# Antibody Fv design against a DUF4926 domain-containing protein

The target is a DUF4926 domain-containing protein from a Chloroflexia bacterium.

Target sequence (residues cited without a prefix): MPLSEFSLVRLTTDRYVSEGVNQGAIGIILEVFDDGYIVEFSRPDGTTIAWLAVDGEDFELAPKVSATSPDRSPV

Starting Fv (heavy chain H:, light chain L:, each numbered sequentially): VH: EVQLVESGGGLVQPGGSLRLSCAASGFSVKYKTLHWVRQAPGKGLEWVGALGGPDKTSYNSNLKSRFTISRDTSKNTVYLQMNSLRAEDTAVYYCARPGVLKSNIVLYYWGQGTLVTVSS VL: DIQMTQSPSSLSASVGDRVTITCRASESISNSLSWYQQKPGKAPKLLIYNTNNLLSGVPSRFSGSGSGTDFTLTISSLQPEDFATYYCKQDDIFTSTFGQGTKVEIK

This is the structural model for those sequences.
Amino acid sequence: MPLSEFSLVRLTTDRYVSEGVNQGAIGIILEVFDDGYIVEFSRPDGTTIAWLAVDGEDFELAPKVSATSPDRSPV
Amino acid sequence: EVQLVESGGGLVQPGGSLRLSCAASGFSVKYKTLHWVRQAPGKGLEWVGALGGPDKTSYNSNLKSRFTISRDTSKNTVYLQMNSLRAEDTAVYYCARPGVLKSNIVLYYWGQGTLVTVSS
Amino acid sequence: DIQMTQSPSSLSASVGDRVTITCRASESISNSLSWYQQKPGKAPKLLIYNTNNLLSGVPSRFSGSGSGTDFTLTISSLQPEDFATYYCKQDDIFTSTFGQGTKVEIK
């Protein structure tokens, strides 16, 4: 199912390790395509790891996982 | 249906300027990447540059000082501004919309091109 | 910028011939390479992405191979509609480079 631009996501695969992005990395969708996404993955301090073309099957919504927290900031 | 229509080509003198338009239909250009690619008569394809969804621009290093890519979301159009034109800039200019296929970004949709002729 | 060098620049072949076109990247691009076909007066058309994946509708006589810096497009049995110019392209979100092209002409 397509997601909107600026959705927060978490990578659920190790397919992108050669690009410097590990499973569990947090990203933001920058562009939506019919069959994929451009995602900016960032370190916990907010610095960019990489921009990648990513399949929709390779990640999950991060706000869905993080939405159980009353505060969006990890502490 | 995704469609791209280039316009604004024509005859221009060396040293002149020209702005090409890529009118999109079937999608909004807001937050979308578009590319410009050119082809001189009898020559190969040359990537000119791209404007990404967050307005990040990338250019062929040989052209970047003279060419600028921008968008106007209200007109659903991406532009190529070309300055200080030279005879070697004579080409058909294509705009292209990328696709993502199995985690790979490729130039999937192409316009018909618009001819720019730089001649005295 | 990455440089993409195709070989040969042109070739003459007959219907039924096996045709091989090579593409070399100036640095490793992993498998991030696509192949395009262009006929005169037309925009280019994607054939192959990620080195060896045929786009839907592309005939199975086309195939791609390689990795890293050295890549090949093969047409196993050339058909009349395959006389065209072929381009490799390095695929990246931020930068992109075409090879100079290989013109396949009828012998």

All structures and outcomes here are computational predictions of the interface, not measurements.

## Round 1: H:R97K + H:V100S + H:S103Y

H:R97 forms a salt bridge with E31 and leans on F33, while H:V100 sits against F33, G36 and A53. H:S103 hydrogen-bonds to R15, Y16 and D55.

Predicted affinity decreases sharply, so the starting Fv remains the working design. The variant cannot be placed reliably. Shorter reach at H:97, lost hydrophobic surface at H:100 and crowding at H:103 could each contribute.

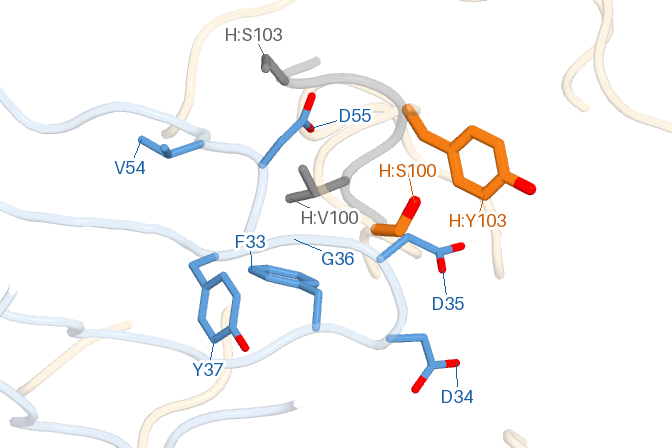
H:V100S and H:S103Y laid onto the earlier pose near F33, G36 and D55, with old side chains gray, new ones orange and target residues blue. Dashes in these pictures mark polar contacts in a single prediction; only those that persist from model to model count as bonds in the text.

## Round 2: H:Y31N + H:G52I + L:F94L

H:Y31 rests on E5 and F6, H:G52 has no steady contact, and L:F94 lies against W51.

The set is expected to enhance affinity and becomes the working design. H:I52 now meets W51, while L:L94 and H:P54 lose it, the latter shifting to L30. H:N31 only grazes the target. Covering the tryptophan with isoleucine plausibly helps, though no replacement is isolated.

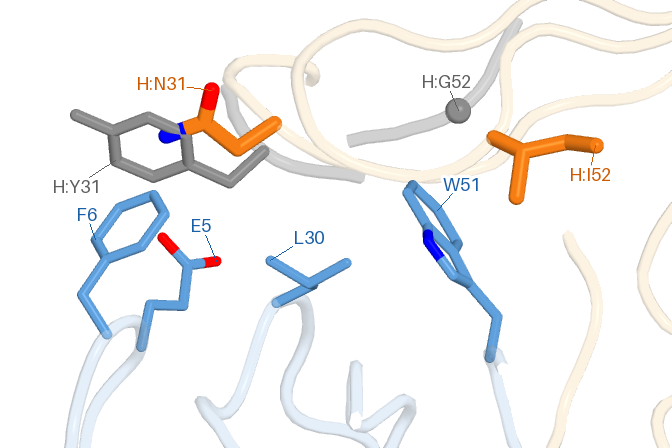
H:Y31N and H:G52I with E5, F6, L30 and W51.

## Round 3: H:G53A + H:G99S

These glycines are marginal contacts, H:G53 with E31 and H:G99 with F33.

Predicted affinity is essentially unchanged, and neither replacement is kept. H:A53 settles against E31, but H:S99 remains peripheral. Contacts from H:L101 to D35 and H:I105 to A53 disappear while L:L94 gains W51, so the changes may cancel.

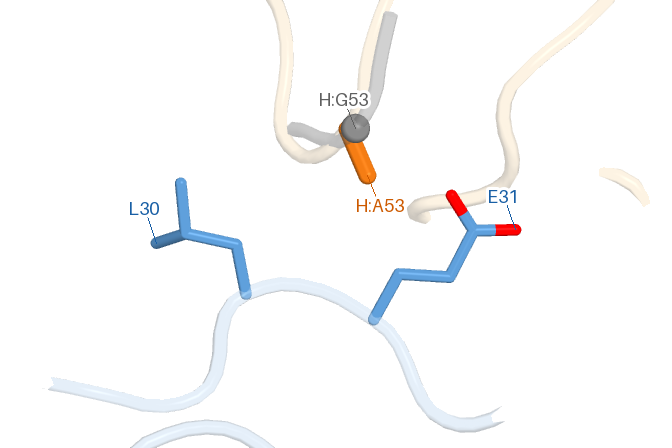
H:G53A beside L30 and E31.

## Round 4: H:G53A + H:G99V + L:S32Y + L:L55Q

The same glycines, skimming E31 and F33, change alongside L:S32 and L:L55, neither of which holds a target contact.

This combination comes out ahead in the prediction, and all four replacements carry forward. L:Y32 reaches E19, L:I93 adds A53, and H:A53 again meets E31. H:V99 only brushes F33, and L:Q55 makes no contact. Since H:G53A brought no gain in round 3's pairing, the tyrosine's longer reach is an attractive but unproven explanation.

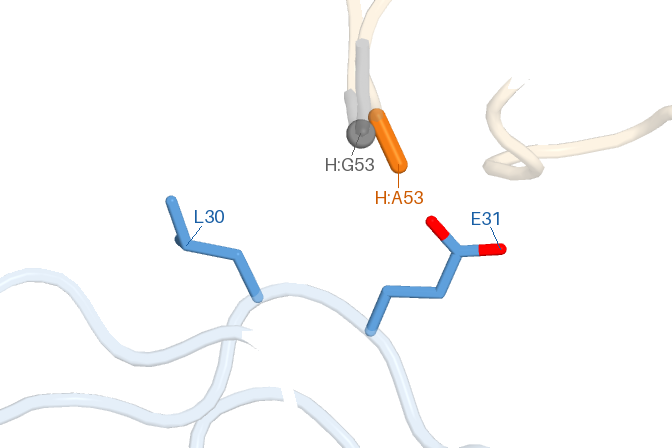
H:G53A with L30 and E31.

## Round 5: H:N31Y + H:V99E + H:V100T + H:N104A

H:V100 fills the patch formed by F33, G36 and A53. The others touch lightly: H:N31 at E5 and E31, H:V99 at F33, and H:N104 at A53.

The change is computed to be strongly unfavorable and is dropped. No dependable complex emerges. One suspect is H:E99, which brings negative charge toward a surface already carrying E31 and D35.

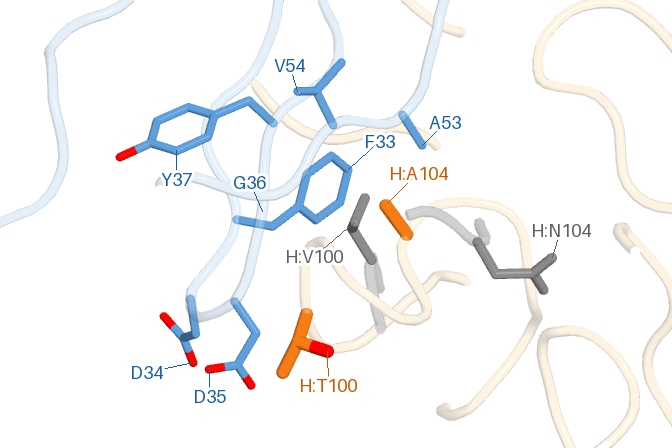
H:V100T and H:N104A overlaid on the earlier pose near F33, G36 and A53.

## Round 6: H:P54L + H:N104T

H:P54 lies against L30, and H:N104 just reaches A53.

The pair is predicted to boost binding and joins the working design. H:L54 extends to F6, H:A53 moves from E31 to L30, and H:N31 gains a hydrogen bond to the L30 backbone. H:T104 stays marginal. Leucine suits an aromatic neighbor, and removing proline may let the loop settle differently, although the threonine could also matter.

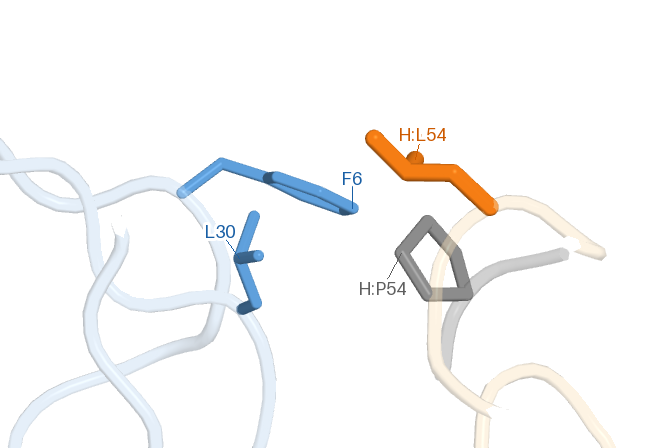
H:P54L next to F6 and L30.

## Round 7: H:K56I + H:I105V + L:S30G

H:K56 lies along W51 and H:I105 against I38. L:S30 has no lasting contact.

Predicted affinity decreases, so the working design stands. H:I56 and H:V105 keep the same partners, but H:N31 loses its bond to the L30 backbone. That loss may contribute, as may removing a positive charge near an acidic target.

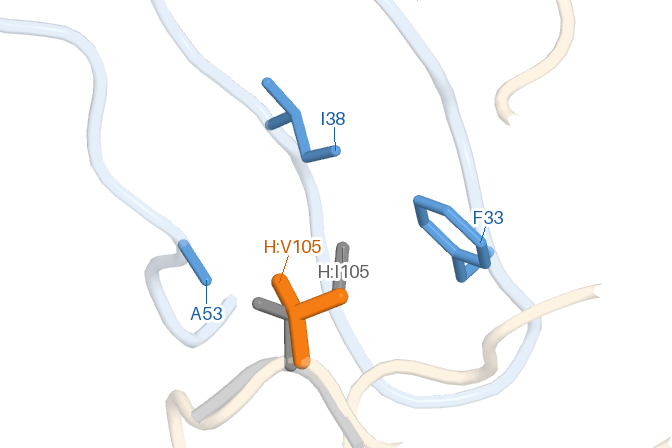
H:I105V with F33, I38 and A53.

## Round 8: H:R97G + H:S103L

H:R97 pairs with E31 and contacts F33. H:S103 hydrogen-bonds to Y16 and D55.

These replacements are expected to reduce affinity severely and are discarded. The binding geometry becomes uncertain. Glycine cannot form a salt bridge and leucine has no hydroxyl, so the likely cause is losing polar anchors, in unknown shares.

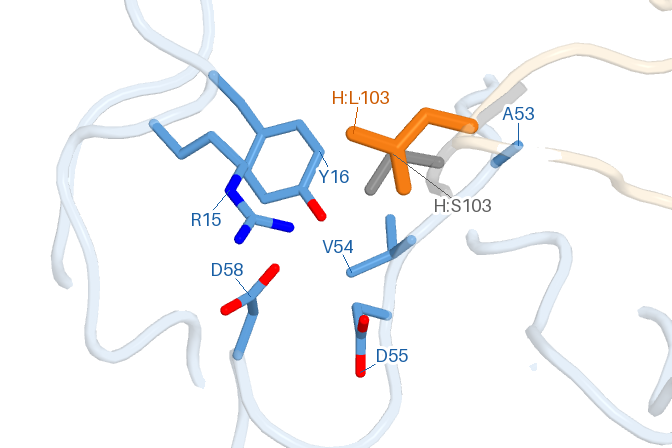
H:S103L among R15, Y16, D55 and D58.

## Round 9: H:I52F + L:S96P

H:I52 rests on W51, whereas L:S96 makes no regular contact.

The variant comes out behind in the prediction and is set aside. H:F52 still meets W51, and contacts appear from H:P98 to F33 and L:L94 to W51. The contacts do not explain the decline, though proline might strain the light-chain loop.

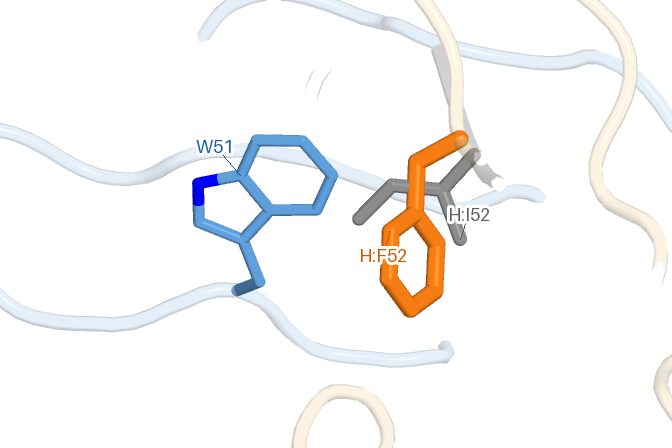
H:I52F beside W51.

## Round 10: H:I52T + H:V100T

Both original residues make nonpolar contacts, H:I52 with W51 and H:V100 with F33, G36 and A53.

The double replacement is predicted to diminish binding and is not retained. H:T52 almost loses W51. H:T100 gives up A53 but hydrogen-bonds to the G36 backbone, and L:Y32 gains a bond to E19. The new polar contacts apparently fail to repay the lost hydrophobic packing.

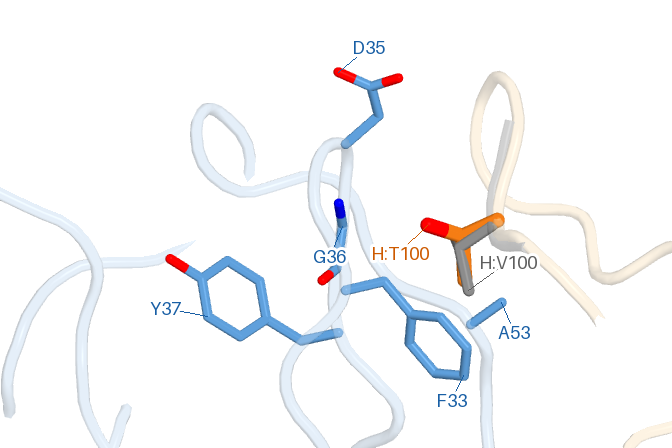
H:V100T near F33, G36 and A53.

## Round 11: H:I52F + H:V100L + H:L101D + L:Y32H

H:I52 covers W51, H:V100 occupies the F33 patch, H:L101 grazes D35, and L:Y32 leans on E19.

This set is computed to be unfavorable, leaving the working design as it is. H:F52 keeps W51, H:L100 adds Y37, and L:H32 hydrogen-bonds to E19. However, H:D101 sits close to the like-charged D35, and L:I93 loses I38. Repulsion is a plausible cost.

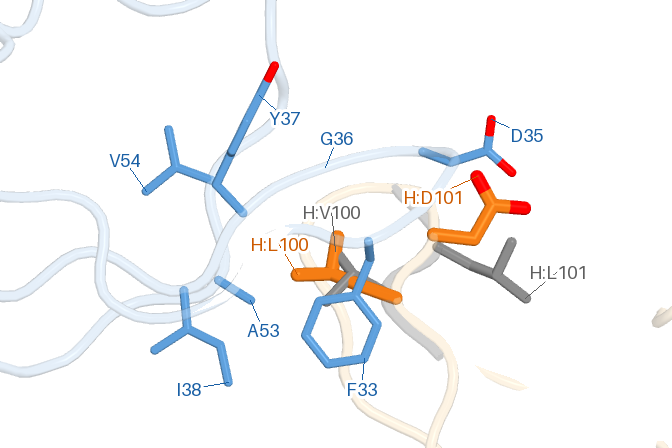
H:V100L and H:L101D with F33, D35, Y37 and A53.

## Round 12: H:T33V + H:K56E + H:R97H + H:V100I

H:T33 hydrogen-bonds to E31 through both side chain and backbone, and H:R97 forms a salt bridge to it. H:K56 contacts W51, and H:V100 the F33 patch.

Predicted affinity decreases steeply, and nothing is kept. No trustworthy placement is found. Valine lacks the hydroxyl and histidine is short and mostly neutral, so E31 probably loses much of its support. H:E56 also adds negative charge.

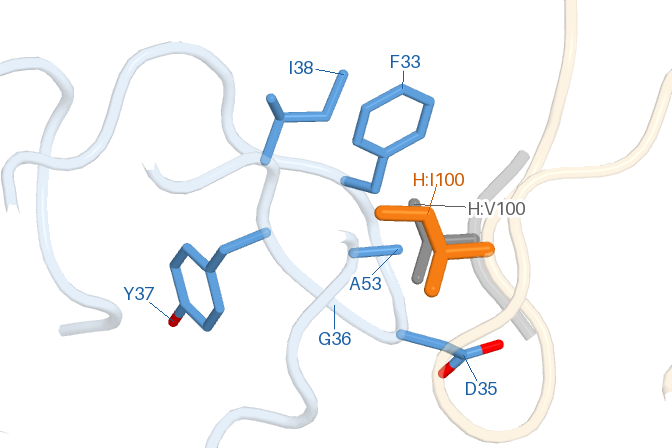
H:V100I with F33, G36, I38 and A53.

## Round 13: H:N31Y + H:A53G + H:T104N + L:Y32S

Each position returns to its starting residue. Beforehand, H:N31 hydrogen-bonds to E5 and the L30 backbone, H:A53 contacts L30, H:T104 skims A53, and L:Y32 meets E19.

The reversal is expected to reduce affinity and is not adopted. H:Y31 lies on E5 and F6 without those bonds, H:L54 loses F6, H:G53 only brushes L30, and L:S32 falls short of E19. This supports the working design's residues as a group.

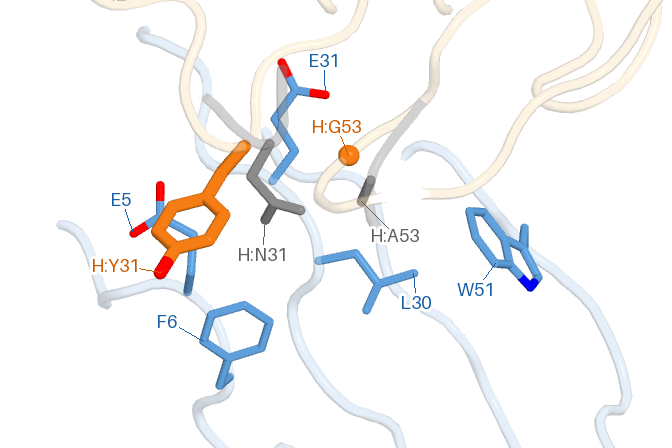
H:N31Y and H:A53G with E5, F6, L30 and E31.

## Round 14: H:T33I + H:S103L + L:Y32F

H:T33 hydrogen-bonds to E31, H:S103 does so to Y16 and D55, and L:Y32 rests against E19.

The variant comes out far behind in the prediction and is dropped. Its position on the target is unresolved. Every replacement removes a hydroxyl, and those at H:33 and H:103 probably matter most because they form hydrogen bonds.

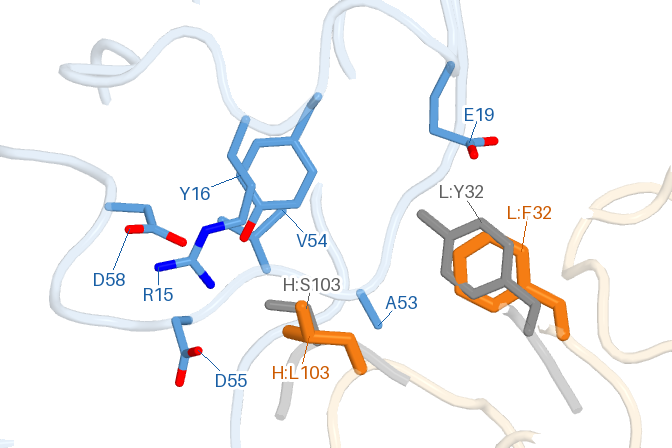
H:S103L and L:Y32F with Y16, E19 and D55.

## Round 15: H:I52F + H:I105V

H:I52 sits against W51, and H:I105 against I38.

Predicted affinity stays about level, and the working design is retained. H:F52 keeps W51, while H:V105 only grazes I38 and A53. L:I93 loses I38, but H:L54 gains L30 and L:L94 gains W51. Unless their effects offset, both replacements seem tolerated, which points toward the accompanying changes in rounds 7 and 9.

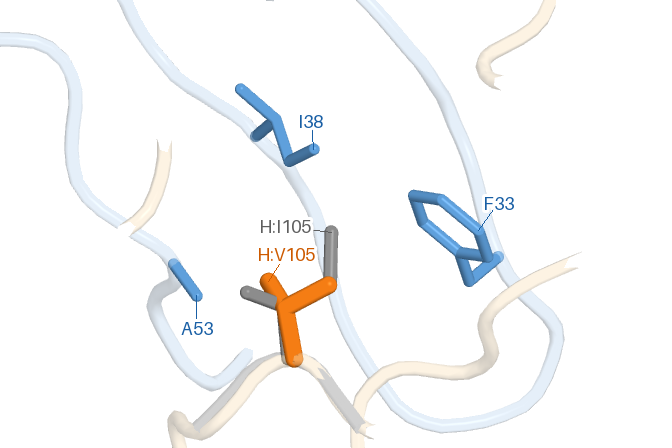
H:I105V near F33, I38 and A53.

## The resulting design

The best design is the one from round 6, carrying H:Y31N + H:G52I + H:G53A + H:P54L + H:G99V + H:N104T + L:S32Y + L:L55Q + L:F94L. It comes out far ahead of the start in the prediction, with a confidently modelled interface.

Final sequence: VH: EVQLVESGGGLVQPGGSLRLSCAASGFSVKNKTLHWVRQAPGKGLEWVGALIALDKTSYNSNLKSRFTISRDTSKNTVYLQMNSLRAEDTAVYYCARPVVLKSTIVLYYWGQGTLVTVSS VL: DIQMTQSPSSLSASVGDRVTITCRASESISNYLSWYQQKPGKAPKLLIYNTNNLQSGVPSRFSGSGSGTDFTLTISSLQPEDFATYYCKQDDILTSTFGQGTKVEIK

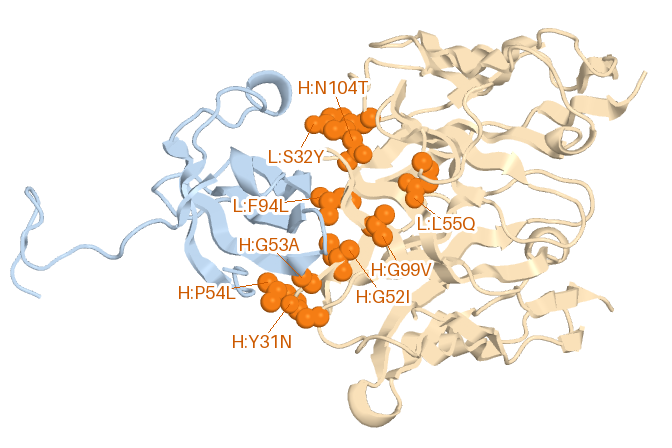
The whole final complex, with the target pale blue, the binder pale orange and side chains that differ from the start as orange spheres.

## What this target wants from a binder

The predictions favor a polar core: H:R97 and H:T33 holding E31, and a small hydroxyl side chain at H:S103 for Y16 and D55. Every variant altering these positions fares far worse in the prediction, though none changes one alone.

Around that core they favor hydrophobic packing: valine at H:100 for F33, G36 and A53, isoleucine or perhaps phenylalanine at H:52 for W51, H:A53 and H:L54 for L30 and F6, and H:I105 and L:I93 for I38. H:K56 also lies along W51. At the edges, the favored combination has H:N31 bonding to E5 and the L30 backbone, and L:Y32 reaching E19.

They disfavor sets that add acidic residues at H:56, H:99 or H:101, or that make the hydrophobic contacts at H:52 and H:100 polar. Extra contacts alone do not guarantee higher predicted affinity.